The target is ribosomal RNA large subunit methyltransferase H from Alphaproteobacteria: MKITIGAIGRARGGPEAVLLENFKKRITAWPVRVREFELRRKVAADRISDLEGELLLSAVPDGAHVVVLDETGKLTTSAGLAKNMVDLQDQGYRNLVFLIGGANGHADAVRARANRITAFGRNTWPHLLMRALLVEQIYRAQQIIARHPYHRP

The starting design is a 91-residue minibinder: SNDTDAEVAAAAEFARRFLDLVFRLTRSAVALGGGDRASYREVQRYFVGHLRRRLRAAERAGQRRVARRYREAIAKLERFFDEFLRANFGN

All structures here are computed, and every effect on binding comes from calculation rather than experiment.

The binder's first helix runs from Phe14, against target Asn123 and Trp125, past Arg24, salt-bridged to target Glu136, to Leu32, against target Phe23 and Arg26. Its second helix meets target Pro15, Val18, Leu19, Pro126, Leu128 and Leu129. This design is the first running best.

Problem. Does Arg17His/Leu32Met/Glu42Asp/Phe47Tyr compromise binding?

Solution. Yes, severely, in the prediction. The mutant has no reliable placement on the target. Beyond altering contacts with target Trp125, Phe23 and Arg26, it adds a hydroxyl where Phe47 meets the target's hydrophobic Leu19 and Leu129. That could be costly, but no change is tested alone.

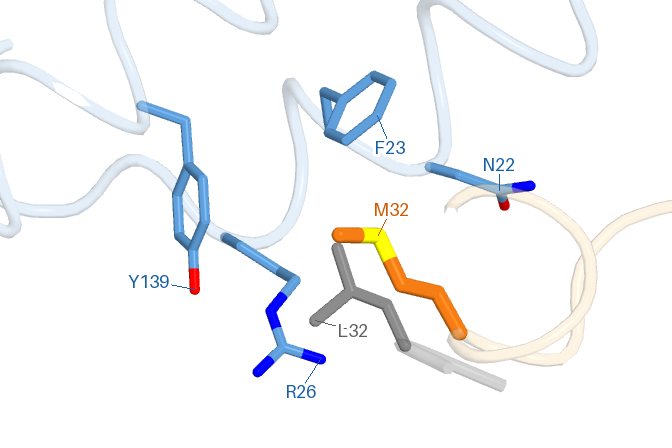
Leu32Met beside target Asn22, Phe23, Arg26 and Tyr139, with the old side chain gray, the new one orange and target residues blue. Each close-up shows one of several predicted models, with close polar atoms joined by dashes; the text goes by what most predictions agree on, which may be fewer bonds.

Problem. Does Phe14Leu/Arg17Leu/Ala29Glu/Tyr46Arg raise binding?

Solution. No, predicted binding drops steeply, and the pose is uncertain. The mutant gives up the Phe14 ring on target Trp125 and puts a charge where Tyr46 rested on target Pro15 and Leu128. Either might weaken hydrophobic packing.

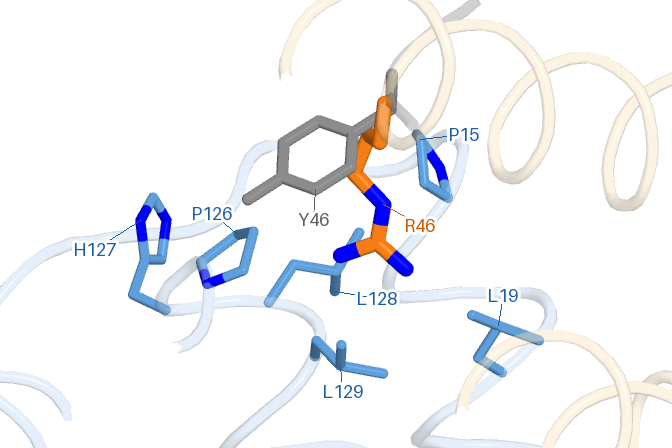
Tyr46Arg, laid onto the earlier pose, near target Pro15, Pro126 and Leu128.

Problem. Would you keep Phe14Leu/Leu25Trp/Phe47Met/Arg54Lys or drop it?

Solution. Drop it; predicted binding suffers greatly. No dependable pose emerges. The rings at binder positions 14 and 47 are gone, and tryptophan may be too bulky where Leu25 lay against target Glu136. Arg54 only grazed the target.

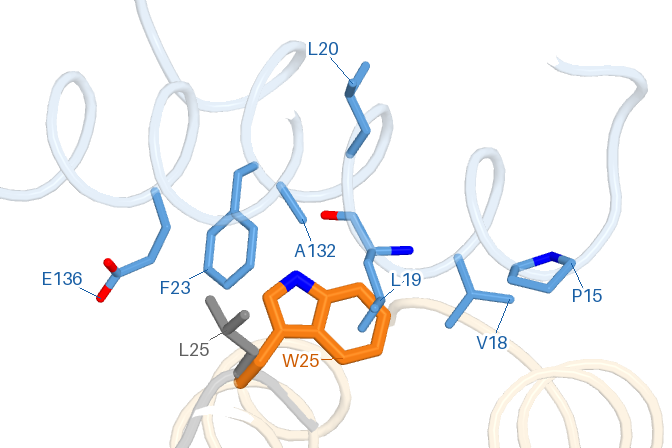
Leu25Trp, overlaid on the earlier pose, near target Leu19, Phe23 and Glu136.

Problem. Can you tell whether Arg24Gln/Gly34Thr/Gly35Phe/Glu42Leu damages the interface?

Solution. Yes, binding is expected to suffer badly. The model cannot settle on a placement. Neutral glutamine cannot keep Arg24's salt bridge to target Glu136, and replacing the glycines may strain the loop between the binder's helices.

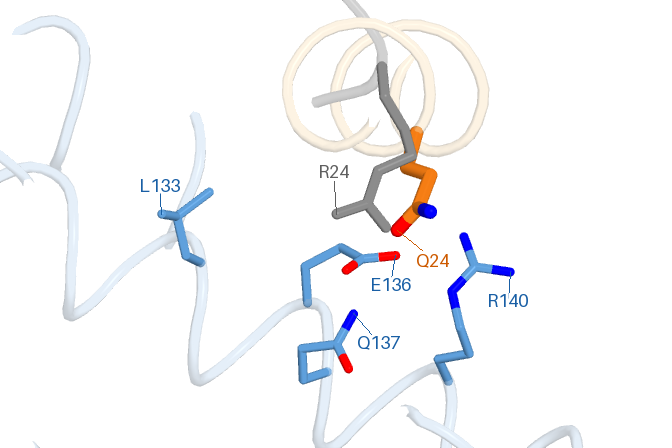
Arg24Gln near target Leu133, Glu136 and Arg140.

Problem. True or false: Phe14Tyr/Thr26Leu makes the binder weaker?

Solution. False, it is predicted to become stronger. Tyr14 preserves the packing on target Asn123 and Trp125 and adds a hydrogen bond to the backbone of target Thr124, presumably through its hydroxyl. Binder position 26 hardly reaches target Leu19 before or after. Elsewhere, binder Val22 now meets target Leu129, and Ser28 hydrogen-bonds to target Glu136. Tyrosine is the likelier contributor, though it is not isolated. Both changes enter the running best.

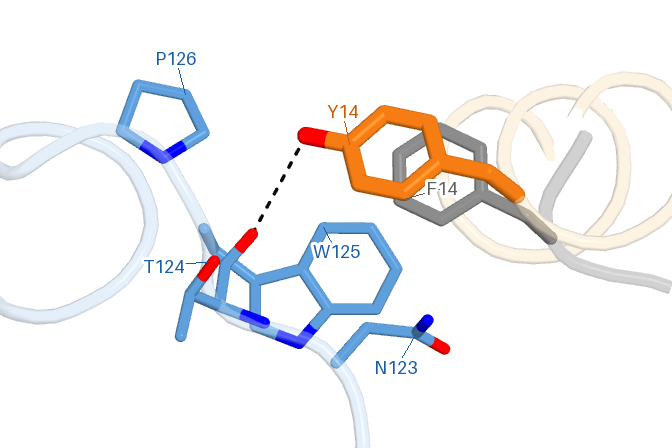
Phe14Tyr beside target Asn123, Thr124 and Trp125.

Problem. Does Leu21Val/Tyr46Gln compromise binding?

Solution. Yes, modelled binding falls far below the running best, with no trustworthy pose. Leu21 touched target Trp125 and Leu133. Tyr46 covered target Pro15, Pro126 and Leu128 and hydrogen-bonded to the Leu128 backbone. Glutamine can form hydrogen bonds, but probably cannot replace the ring's broad surface.

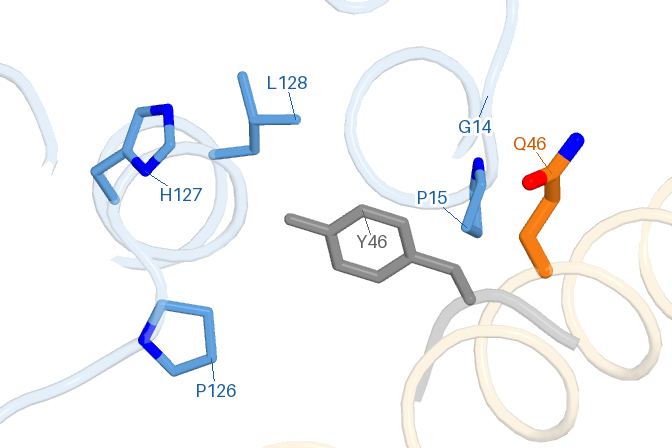
Tyr46Gln near target Pro15, Pro126, His127 and Leu128.

Problem. Does Val8Asp/Ser39Thr/Val43Leu/His50Phe raise binding?

Solution. No, it lowers predicted binding sharply. Thr39 and Phe50 keep their predecessors' contacts with target Val18 and Pro126, and position 8 stays off the interface. However, position 43 and Tyr40 both lose target Val18, Tyr46 leaves target Pro126, and Ser28 loses its hydrogen bond. The longer leucine may shift the second helix, or Asp8 may disturb the fold.

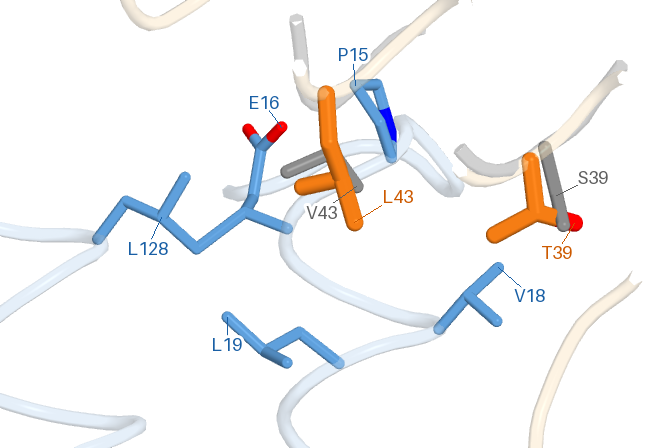
Val43Leu and Ser39Thr near target Pro15, Val18 and Leu19.

Problem. Would you keep Ser39Trp/Tyr46Leu or drop it?

Solution. Drop it; computed binding is far poorer. Where this mutant sits is unclear. Tryptophan may crowd target Val18, which the small Ser39 touched, while leucine lacks the ring and hydroxyl that Tyr46 offered target Leu128.

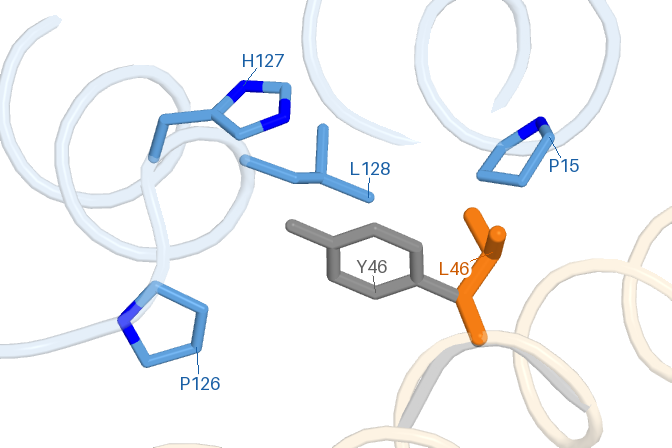
Tyr46Leu, superimposed on the earlier pose, near target Pro15, Pro126 and Leu128.

Problem. Can you tell whether Arg17Glu damages the interface?

Solution. No damage is predicted; binding likely benefits. Glutamate still lies against target Trp125, as arginine did, and gains a hydrogen bond to target Asn123. That bond, the reversed charge or the shorter side chain could be responsible. Glu17 joins the running best.

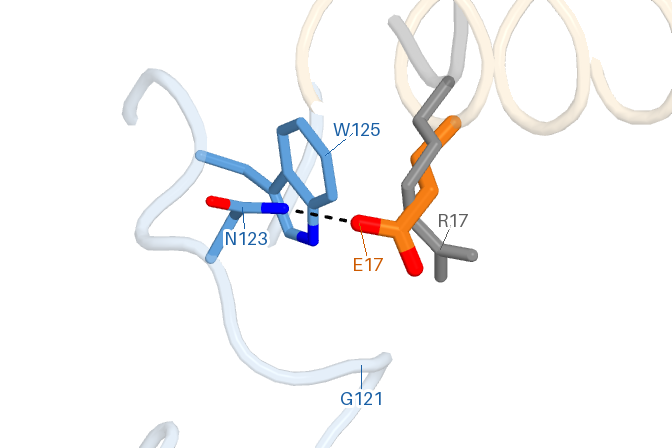
Arg17Glu beside target Gly121, Asn123 and Trp125.

Problem. True or false: Leu21Asn/Leu26Thr/Leu32Phe/Glu42Ala makes the binder weaker?

Solution. False, predicted binding strengthens. Phe32 retains leucine's contacts with target Phe23, Arg26 and Tyr139 and adds Asn22; a ring plausibly suits these aromatic and arginine neighbours. Ala42 touches target Glu16 as well as Pro15, perhaps because like charges no longer repel. Asn21 keeps target Leu133 but leaves Trp125, and binder position 26 returns to threonine, still peripheral.

Binder Leu25 gains target Leu19 and Leu133, while Val43 loses target Pro15 and Val18, and Ser28 loses its hydrogen bond. The credit cannot be divided, and all four changes pass into the running best.

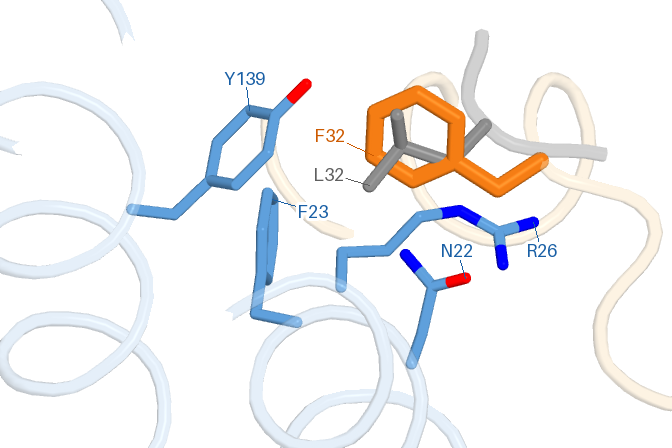
Leu32Phe beside target Asn22, Phe23, Arg26 and Tyr139.

Problem. Does Glu17Asp compromise binding?

Solution. No, predicted binding is essentially intact. The shorter aspartate stays on target Trp125 but loses the hydrogen bond to target Asn123. This suggests that an acidic residue, or simply the removal of arginine, matters more than that bond. The running best keeps Glu17.

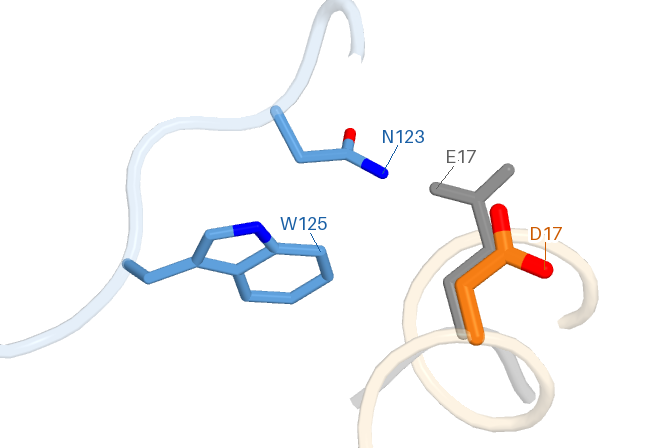
Glu17Asp beside target Asn123 and Trp125.

Problem. Does Phe47Leu raise binding?

Solution. No, this one change greatly lowers predicted binding. Phenylalanine reached target Leu19 and Leu129, whereas leucine makes no lasting target contact. Binder Ala42 and Val43 also lose target Glu16, and Tyr46 loses a hydrogen bond to the backbone of target His127. Being hydrophobic is apparently not enough here.

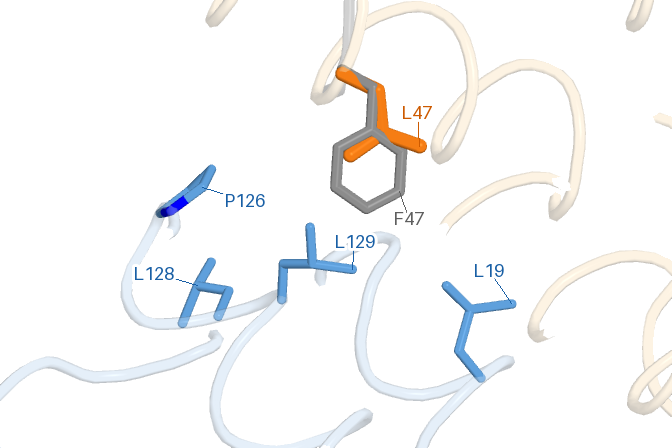
Phe47Leu near target Leu19, Pro126, Leu128 and Leu129.

Problem. Would you keep Leu25Trp/Phe32Gln/Ala42Lys/Phe47Leu or drop it?

Solution. Drop it; expected binding is much weaker, and no convincing pose remains. Phe47Leu is already harmful alone. In addition, Gln32 removes the ring from target Phe23 and Arg26, Lys42 adds bulk by target Pro15, and Trp25 may overfill leucine's place among target Leu19, Phe23, Ala132, Leu133 and Glu136.

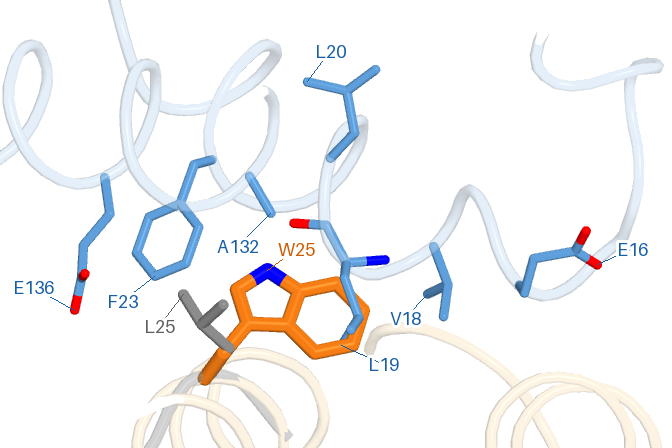
Leu25Trp, laid onto the earlier pose, near target Leu19, Phe23, Ala132 and Glu136.

Problem. Can you tell whether Leu25Met/Gly34Glu damages the interface?

Solution. Yes, binding is predicted to suffer. Methionine keeps all of leucine's partners, and Glu34, in the binder's loop, gains a salt bridge to target Lys25. Smaller shifts go both ways: binder Phe47 gains target Pro126, for example, while Ala42 and Val43 lose target Glu16. These contacts do not explain the decline. Methionine's flexibility or the loss of glycine's backbone freedom might.

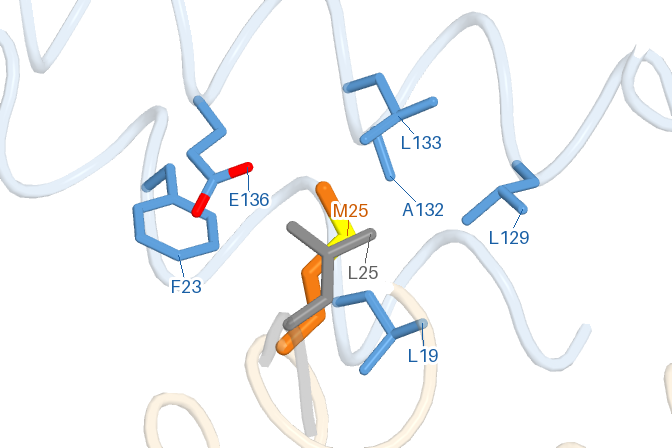
Leu25Met among target Leu19, Phe23, Ala132, Leu133 and Glu136.

Problem. True or false: Phe47Ile makes the binder weaker?

Solution. True, it is modelled as far weaker. Like leucine, isoleucine fails to hold target Leu19 and Leu129. Binder Val22, Tyr40 and Ala42 also lose target Leu129, Val18 and Glu16, respectively. The site seems to need phenylalanine's reach and flat shape.

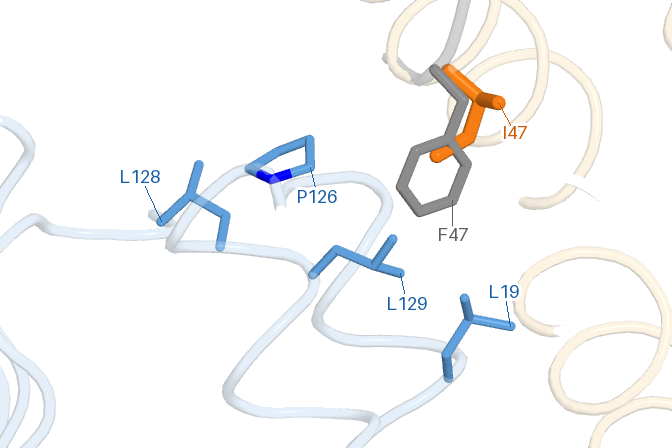
Phe47Ile near target Leu19, Pro126, Leu128 and Leu129.

Problem. Does Ser28Leu/Ala42Asn/Phe47Leu/His50Phe compromise binding?

Solution. Yes, heavily, according to the model. Leu28 and Phe50 preserve the contacts with target Phe23 and Pro126, but Asn42 loses target Glu16, and Leu47 again disengages. Tyr46 also loses its bond to target His127. Phe47Leu could account for the drop, and the other changes do not rescue it.

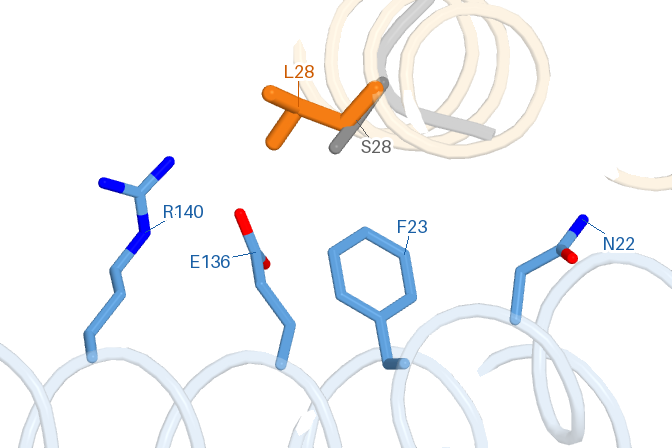
Ser28Leu near target Asn22, Phe23, Glu136 and Arg140.

The best design overall carries Phe14Tyr/Arg17Glu/Leu21Asn/Leu32Phe/Glu42Ala. It has a confidently modelled interface and is predicted to bind far better than the start.

Its sequence is: SNDTDAEVAAAAEYAREFLDNVFRLTRSAVAFGGGDRASYRAVQRYFVGHLRRRLRAAERAGQRRVARRYREAIAKLERFFDEFLRANFGN

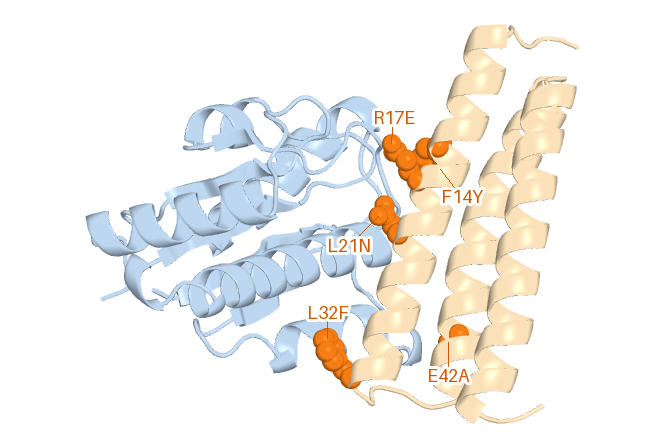
The final complex, with the target pale blue, the binder pale orange and side chains that differ from the start as orange spheres.

For this target, the predictions favor a hydrophobic core with polar contacts around it. The clearest preferences, from single changes, are phenylalanine at binder position 47, against target Leu19 and Leu129, and an acidic residue rather than arginine at 17, beside target Trp125.

Evidence from combined changes favors tyrosines at binder positions 14 and 46, which both pack and hydrogen-bond to the target's backbone. It also favors leucine at 25, phenylalanine at 32 against target Phe23 and Arg26, and arginine at 24 opposite target Glu136. Binder Phe18 packs on target Trp125, Pro126 and Leu129 but is never varied.

Above all, the predictions argue against leucine or isoleucine at binder position 47. More tentatively, they discourage removing the ring at 46, adding bulk at 25, 39 or 43, and replacing the binder's loop glycines.